Sequence variants of a minibinder against a Halobacterial output domain-containing protein

The binder covers a surface of the Halobacterial output domain-containing protein made up of an exposed β-strand, the loop leading into it and a neighboring helical region. This surface offers backbone groups for hydrogen bonding, alongside both nonpolar and charged side chains. All structures and outcomes described here are computed predictions, plausible but not verified by measurement.

Target sequence: MSQIQTVETESRSVSQAVIDAVAAVEGTPPTELTPPLYDVVDPEALENVFAGKASLGKVVFNYNSYEVSVEADGHVAVEDHAR

Starting binder, 94 residues: SKKDIKAEEVDGYLILFIRLASGTVLKVVIPYDPNNMEVTLIFNEDGSDTIEVLDKDDDEPVSVNFSAEMSEEERNKKAKELAKKLLEKLKKKQ

The two are predicted to dock like this:
Amino acid sequence: MSQIQTVETESRSVSQAVIDAVAAVEGTPPTELTPPLYDVVDPEALENVFAGKASLGKVVFNYNSYEVSVEADGHVAVEDHAR
Amino acid sequence: SKKDIKAEEVDGYLILFIRLASGTVLKVVIPYDPNNMEVTLIFNEDGSDTIEVLDKDDDEPVSVNFSAEMSEEERNKKAKELAKKLLEKLKKKQ
């Protein structure tokens, strides 16, 4: 297990929080992060599953070599895989 | 193609609609108690999806994987097995 970065969504969208967290772990500006998030997962879908009456507790996906988790409480964690 | 998901709670059940990479929509209906269960949806890089359900009374989640190549019949069977296991857990709490 390598680096874990955790951020909170606060006033930004879940998608932006994910982008910011992954970019921070990668050490790149968010605007230069590749591939763009929408090539990995539908950003609107991420928003919708936490906004509804029946919200999920957590969604996990891979972005490049990172495991990204998004929790309903607004926490986003990024973990670099040891591979 | 990107993943699309929707979640809906109806009468003690969680209904998940997940658009697979193939364009097929997977519908999963499971017994669900939001006060005691946490549902985690995992989108794997290989195009498969994993659903994990952790009841707070358990140490480990119940997990099922739906691969991108899975037939509709096999997906339905796995979804029913998950629902059956969760229903059995809920009955034990009565």

In the starting design, the binder's fourth strand (V39 to F43) pairs with target G57 to V60. Its N-terminal loop and first strand run past target D42, A45, V49, A54 and L56. Each trial edits the parent, meaning the best binder so far, and is compared with it.

Trial 1. The edit is I to W at position 42, where the fourth-strand isoleucine rests on target V60. If the binder undergoes this edit, its complex with the target is predicted to form less readily. Tryptophan still meets V60 but gains no other partner, so its bulk may be hard to accommodate for no return. The parent is kept.

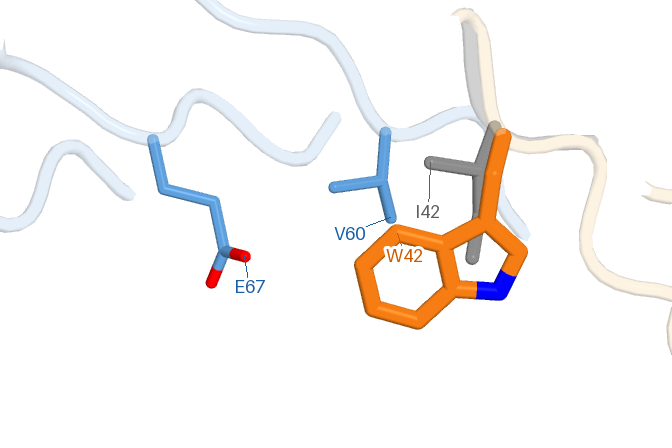
I to W at binder position 42 near target V60 and E67, with the old side chain in gray, the new one in orange and target residues in blue. These views use one predicted model apiece and draw its polar contacts as dashes; the text counts only contacts that most of the models share.

Trial 2. Binder L41 lies against target L56 and makes backbone hydrogen bonds with target K58 and V60. It is L to P at position 41 whose consequences are reported here: predicted binding worsens greatly, and the edit is dropped. The variant cannot be placed reliably on the target. Proline lacks an amide hydrogen and fits β-strands poorly, so it probably breaks the strand pairing.

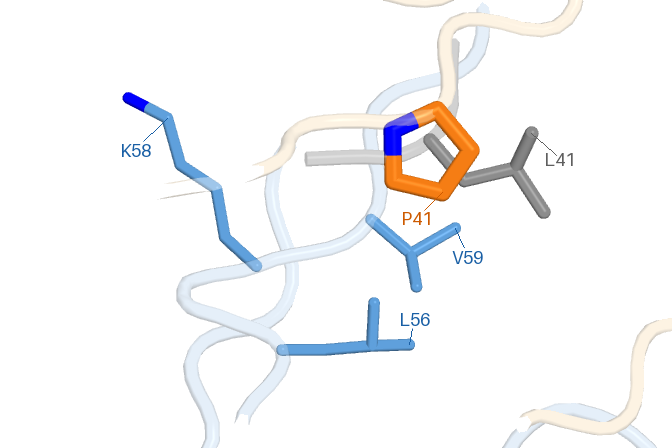
L to P at binder position 41, with target L56, K58 and V59.

Trial 3. The edits are F to D at position 43 and E to Y at position 45. Binder F43 contacts target V41, V59 and F61 and pairs its backbone with V60, while the binder's loop residue E45 grazes target N62. As a variant of the parent, this design is predicted to be a far weaker binder, and it is set aside. No dependable binding mode emerges. A carboxylate in a nonpolar patch is a likely cause, although the edits are not separated.

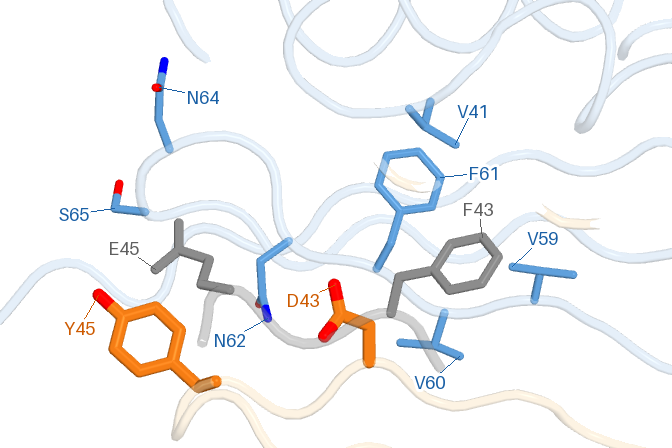
F to D at binder position 43 and E to Y at position 45, with target V41, V59, F61 and N62 among the residues drawn.

Trial 4. The edit is I to E at position 5, where the first-strand isoleucine sits against A45 and V49 of a target helix. If the binder takes this edit, the complex is expected to form much less readily, so I5 stays. The variant's placement is uncertain. These nonpolar neighbors presumably cannot compensate glutamate for the water it would lose on burial.

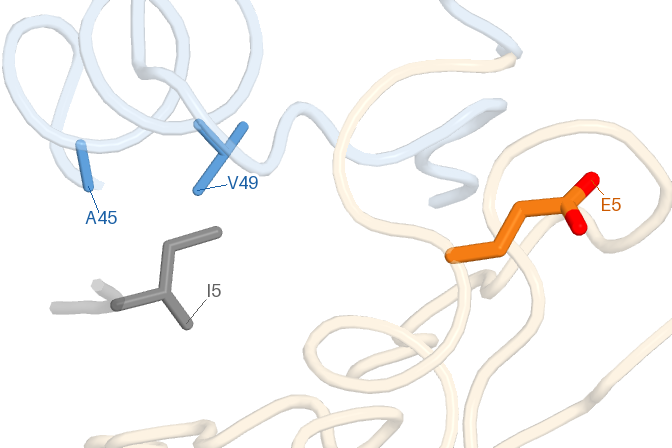
I to E at binder position 5, laid onto the parent's pose beside target A45 and V49.

Trial 5. The edits are I to M at position 5, which contacts target A45 and V49, and E to F at position 45, at the fringe of target N62. Their joint consequence is that predicted binding worsens sharply, and neither is kept. The complex has no well-defined arrangement. Flexible methionine may fit the helix less well than branched isoleucine, but the phenylalanine could also be responsible.

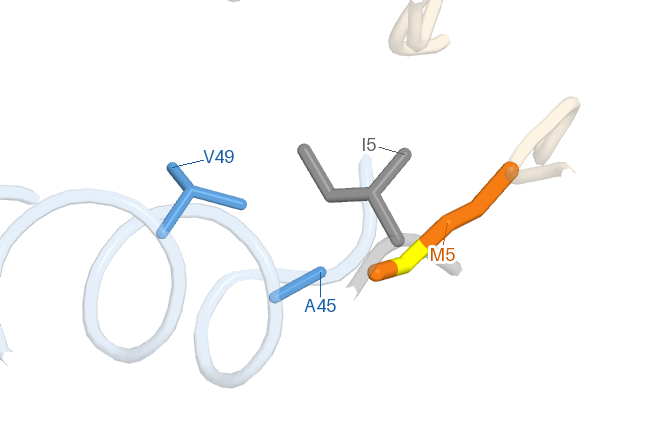
I to M at binder position 5, laid onto the parent's pose beside target A45 and V49.

Trial 6. The edit is L to K at position 16, a second-strand site with only glancing contact to target L56. The variant is modelled as a much weaker binder than the parent and is discarded. Its position on the target is unresolved. So slight a contact hardly explains the loss; the leucine may instead support the binder's own fold, where a charge would be disruptive.

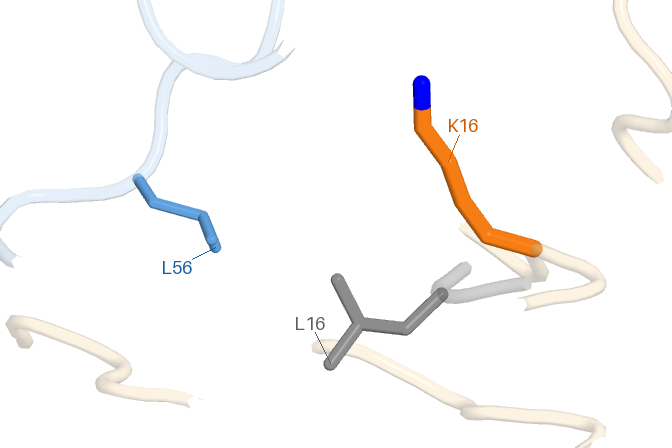
L to K at binder position 16, laid onto the parent's pose beside target L56.

Trial 7. The edit is A to M at position 7, where the first-strand alanine touches target L56. If the binder undergoes this edit, the complex is predicted to form more readily. Methionine keeps that contact and also reaches target V49, A54 and S55, plausibly filling space between the helix and the loop. This variant becomes the parent.

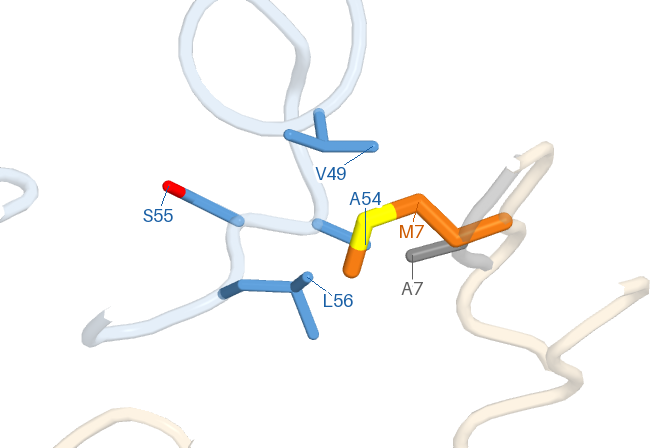
A to M at binder position 7, with target V49, A54, S55 and L56.

Trial 8. Binder S1 brushes target D39 and V40, while binder L41 contacts target L56 and pairs with the target strand. It is S to Q at position 1 with L to K at position 41 whose consequences are reported here: computed binding worsens greatly, and the parent stands. No reliable complex is obtained. A charge beside target L56 is the likelier cause, though neither edit is tested alone.

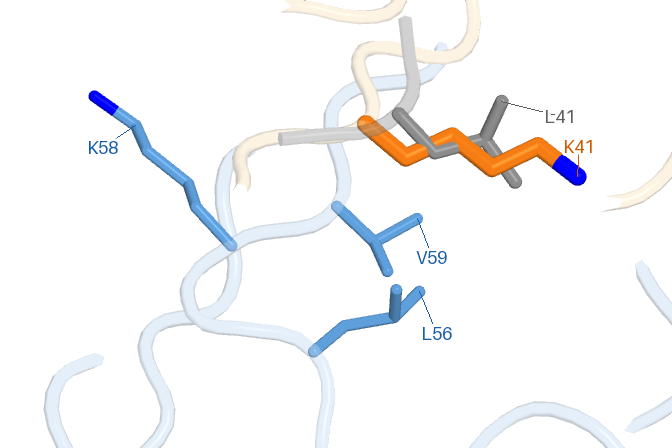
L to K at binder position 41, laid onto the parent's pose with target L56, K58 and V59.

Trial 9. The edits are L to Q at position 41 and I to F at position 42, whose original side chains meet target L56 and V60, respectively. As a variant of the parent, the design is expected to be a far weaker binder and is not retained. Its contacts cannot be assigned with confidence. A polar residue at 41 and a bulky ring at 42 may both contribute, in keeping with trials 8 and 1.

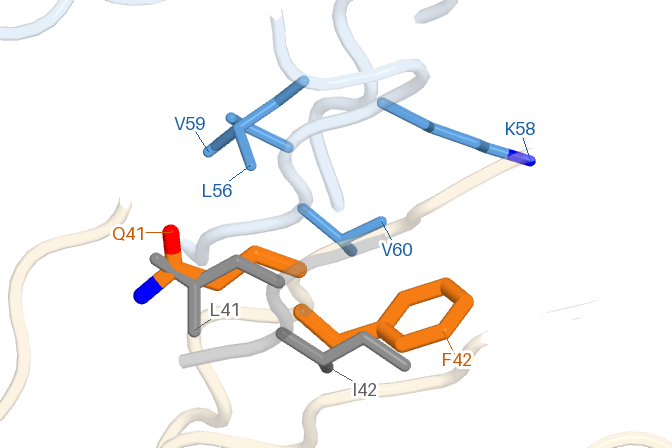
L to Q at binder position 41 and I to F at position 42, laid onto the parent's pose with target L56, K58, V59 and V60.

Trial 10. The edits are M to A at position 7 and D to A at position 49. Binder M7 contacts target V49 and A54 to L56, whereas D49, in the binder's fifth strand, has no persistent target contact. If the binder undergoes both edits, the complex is predicted to form more readily, making this the new parent. Binder A7 touches only target A54, and binder A49 still has no stable partner on the target. Elsewhere, binder K3 gains a hydrogen bond to the backbone of target V40, binder I5 reaches target V59, and binder F43 loses a backbone hydrogen bond to target N62. Because position 7 reverts, A49 alone accounts for the advantage over the starting design. Its effect is presumably indirect, perhaps through the way the binder's sheet settles. M7 together with A49 is untested.

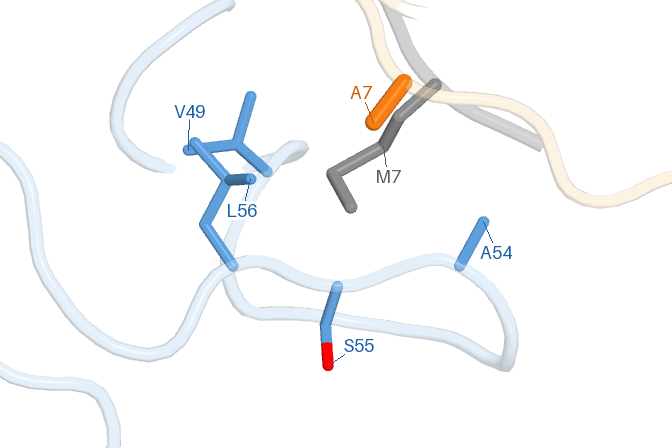
M to A at binder position 7, with target V49, A54, S55 and L56.

Trial 11. K2, in the binder's N-terminal loop, lies against target V41 and D42 and forms a salt bridge with the latter. The edit reported here is K to E at position 2: predicted binding holds, and the parent is kept. Glutamate touches the same residues while bringing a like charge near D42. The salt bridge seems to contribute little, perhaps because solvent screens it.

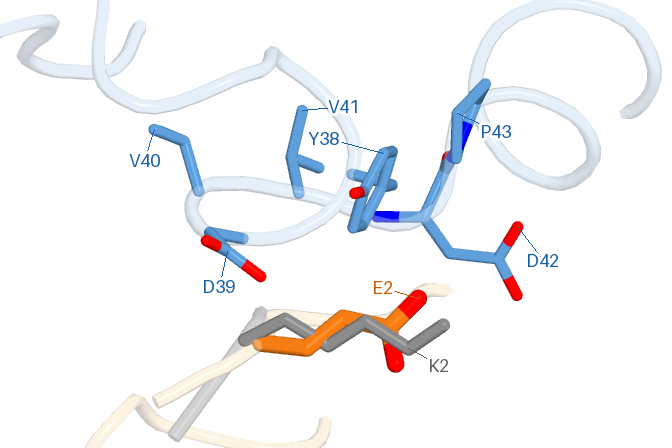
K to E at binder position 2, with target Y38 through P43.

Trial 12. The edit is I to V at position 42, where isoleucine contacts target V60. The variant is modelled as about as effective a binder as the parent, which stays. Valine preserves the contact. Set against the tryptophan result, this suggests that a compact, β-branched side chain is sufficient at this strand position.

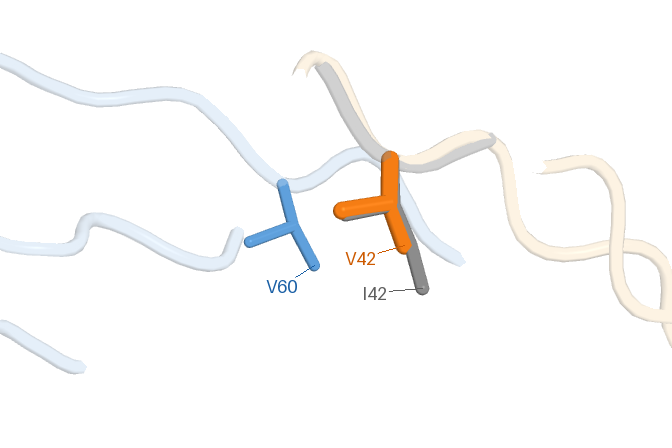
I to V at binder position 42, with target V60.

Trial 13. The edit is E to D at position 45, where the parent's glutamate leans on target N62. If the binder undergoes this edit, the complex is expected to form about as readily, and E45 remains. Aspartate keeps the contact and adds a hydrogen bond to N62, which may merely replace one with water.

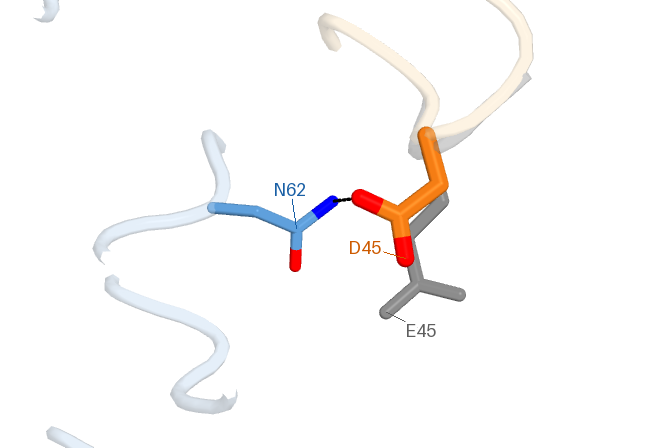
E to D at binder position 45, with target N62.

Trial 14. The edit, K to M at position 2, replaces the lysine that touches target V41 and forms a salt bridge with target D42. Its computed consequence is that binding holds, so the parent is unchanged. Methionine contacts both residues without the salt bridge, again suggesting that charge matters little here.

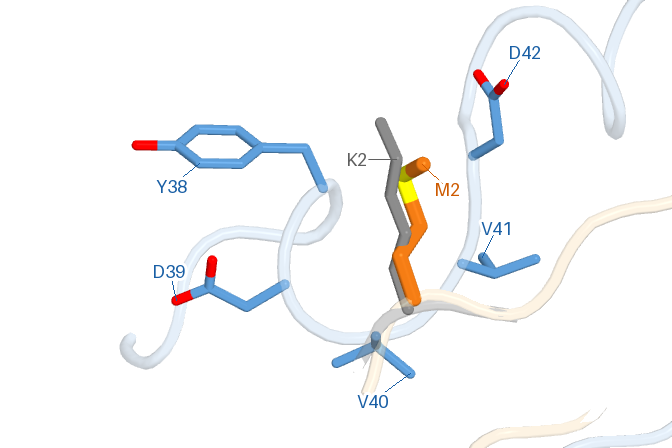
K to M at binder position 2, with target Y38 through D42.

Trial 15. The edit is E to Q at position 45, which neutralizes the side chain resting on target N62. As a variant of the parent, it is predicted to be a roughly equal binder and is not carried forward. Glutamine maintains the contact, so this loop site appears to accept several polar residues.

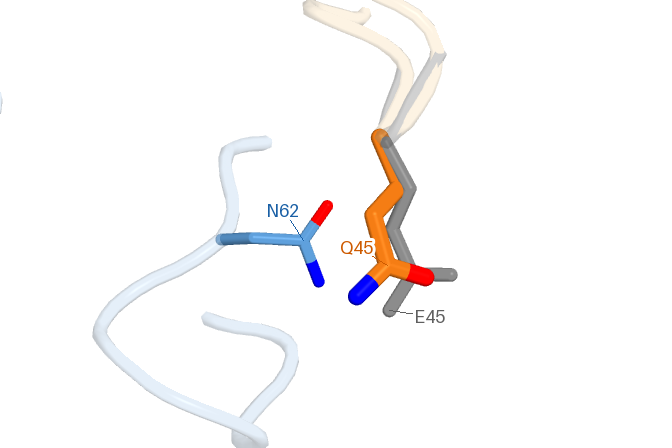
E to Q at binder position 45, with target N62.

Trial 16. The edits are D to K at position 4 and I to L at position 5. Binder D4 touches the like-charged target D42, and binder I5 contacts target V49 and V59. If the binder undergoes both, the complex is predicted to form less readily, and neither is adopted. K4 still meets target D42, while L5 contacts target A45 and V49 but loses V59. Binder L16 also comes against target L56. A poorer fit at position 5 may outweigh any relief of charge repulsion, but the individual effects are unknown.

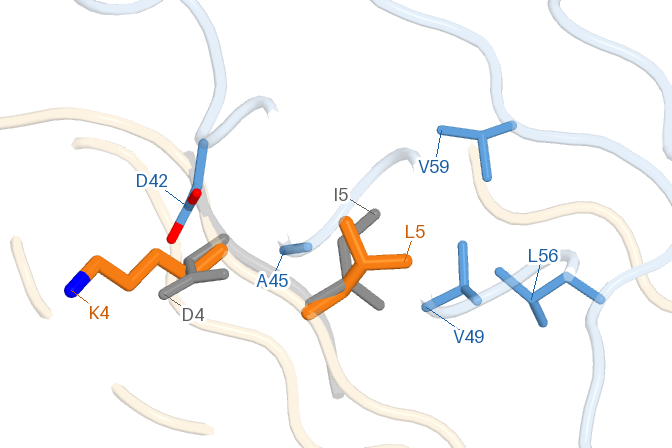
D to K at binder position 4 and I to L at position 5, with target D42, A45, V49, L56 and V59.

Trial 17. The binder's loop residue K3 pairs its backbone with target V40 and D42, makes a further hydrogen bond to the V40 backbone and touches target V41. It is K to L at position 3 whose consequences are reported here: predicted binding improves, and the edit is kept. Leucine gives up that further bond but retains the backbone pairing and the V41 contact. Binder K2 now meets target V40, and binder F43 regains its backbone hydrogen bond to target N62. A nonpolar side chain probably suits V41 better than lysine does.

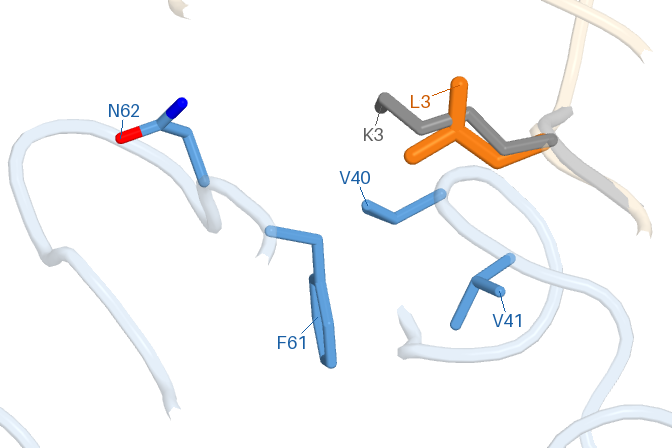
K to L at binder position 3, with target V40, V41, F61 and N62.

The best design overall is that of trial 17: SKLDIKAEEVDGYLILFIRLASGTVLKVVIPYDPNNMEVTLIFNEDGSATIEVLDKDDDEPVSVNFSAEMSEEERNKKAKELAKKLLEKLKKKQ

It differs from the start by K to L at position 3 and D to A at position 49. It is predicted to bind far better, with a confidently modelled interface.

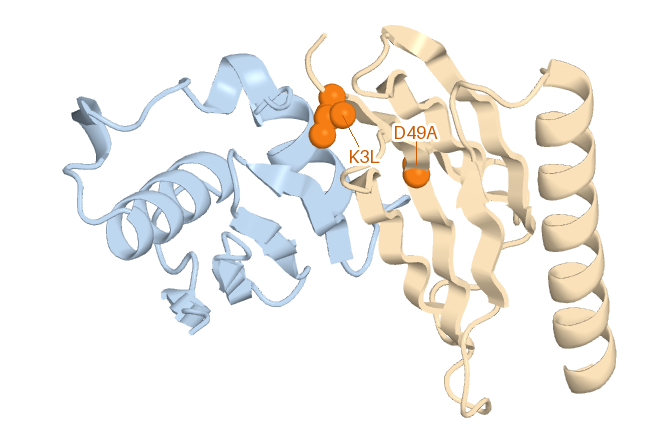
The whole final complex, with the target in pale blue, the binder in pale orange and the side chains that differ from the start as orange spheres.

The predictions favor a binder whose fourth strand pairs with target G57 to V60 through the backbones of positions 39, 41 and 43. Nonpolar side chains accompany this pairing: leucine at 41 against target L56, isoleucine or valine at 42 against target V60, and phenylalanine at 43 against target V59 and F61. Near the N-terminus, they favor leucine at 3 against target V41 and isoleucine at 5 against target V49 and V59. Position 7 accommodates alanine or methionine, while leucine at 16 and alanine at 49 appear to help indirectly.

The predictions argue against proline in the pairing strand, tryptophan at 42 and charge at 5 or 16. Combined edits also suggest avoiding polar or charged residues at 41 and 43. Position 2 tolerates either charge or none, and position 45 accepts glutamate, aspartate or glutamine, so a salt bridge or hydrogen bond at these edges is expected to add little.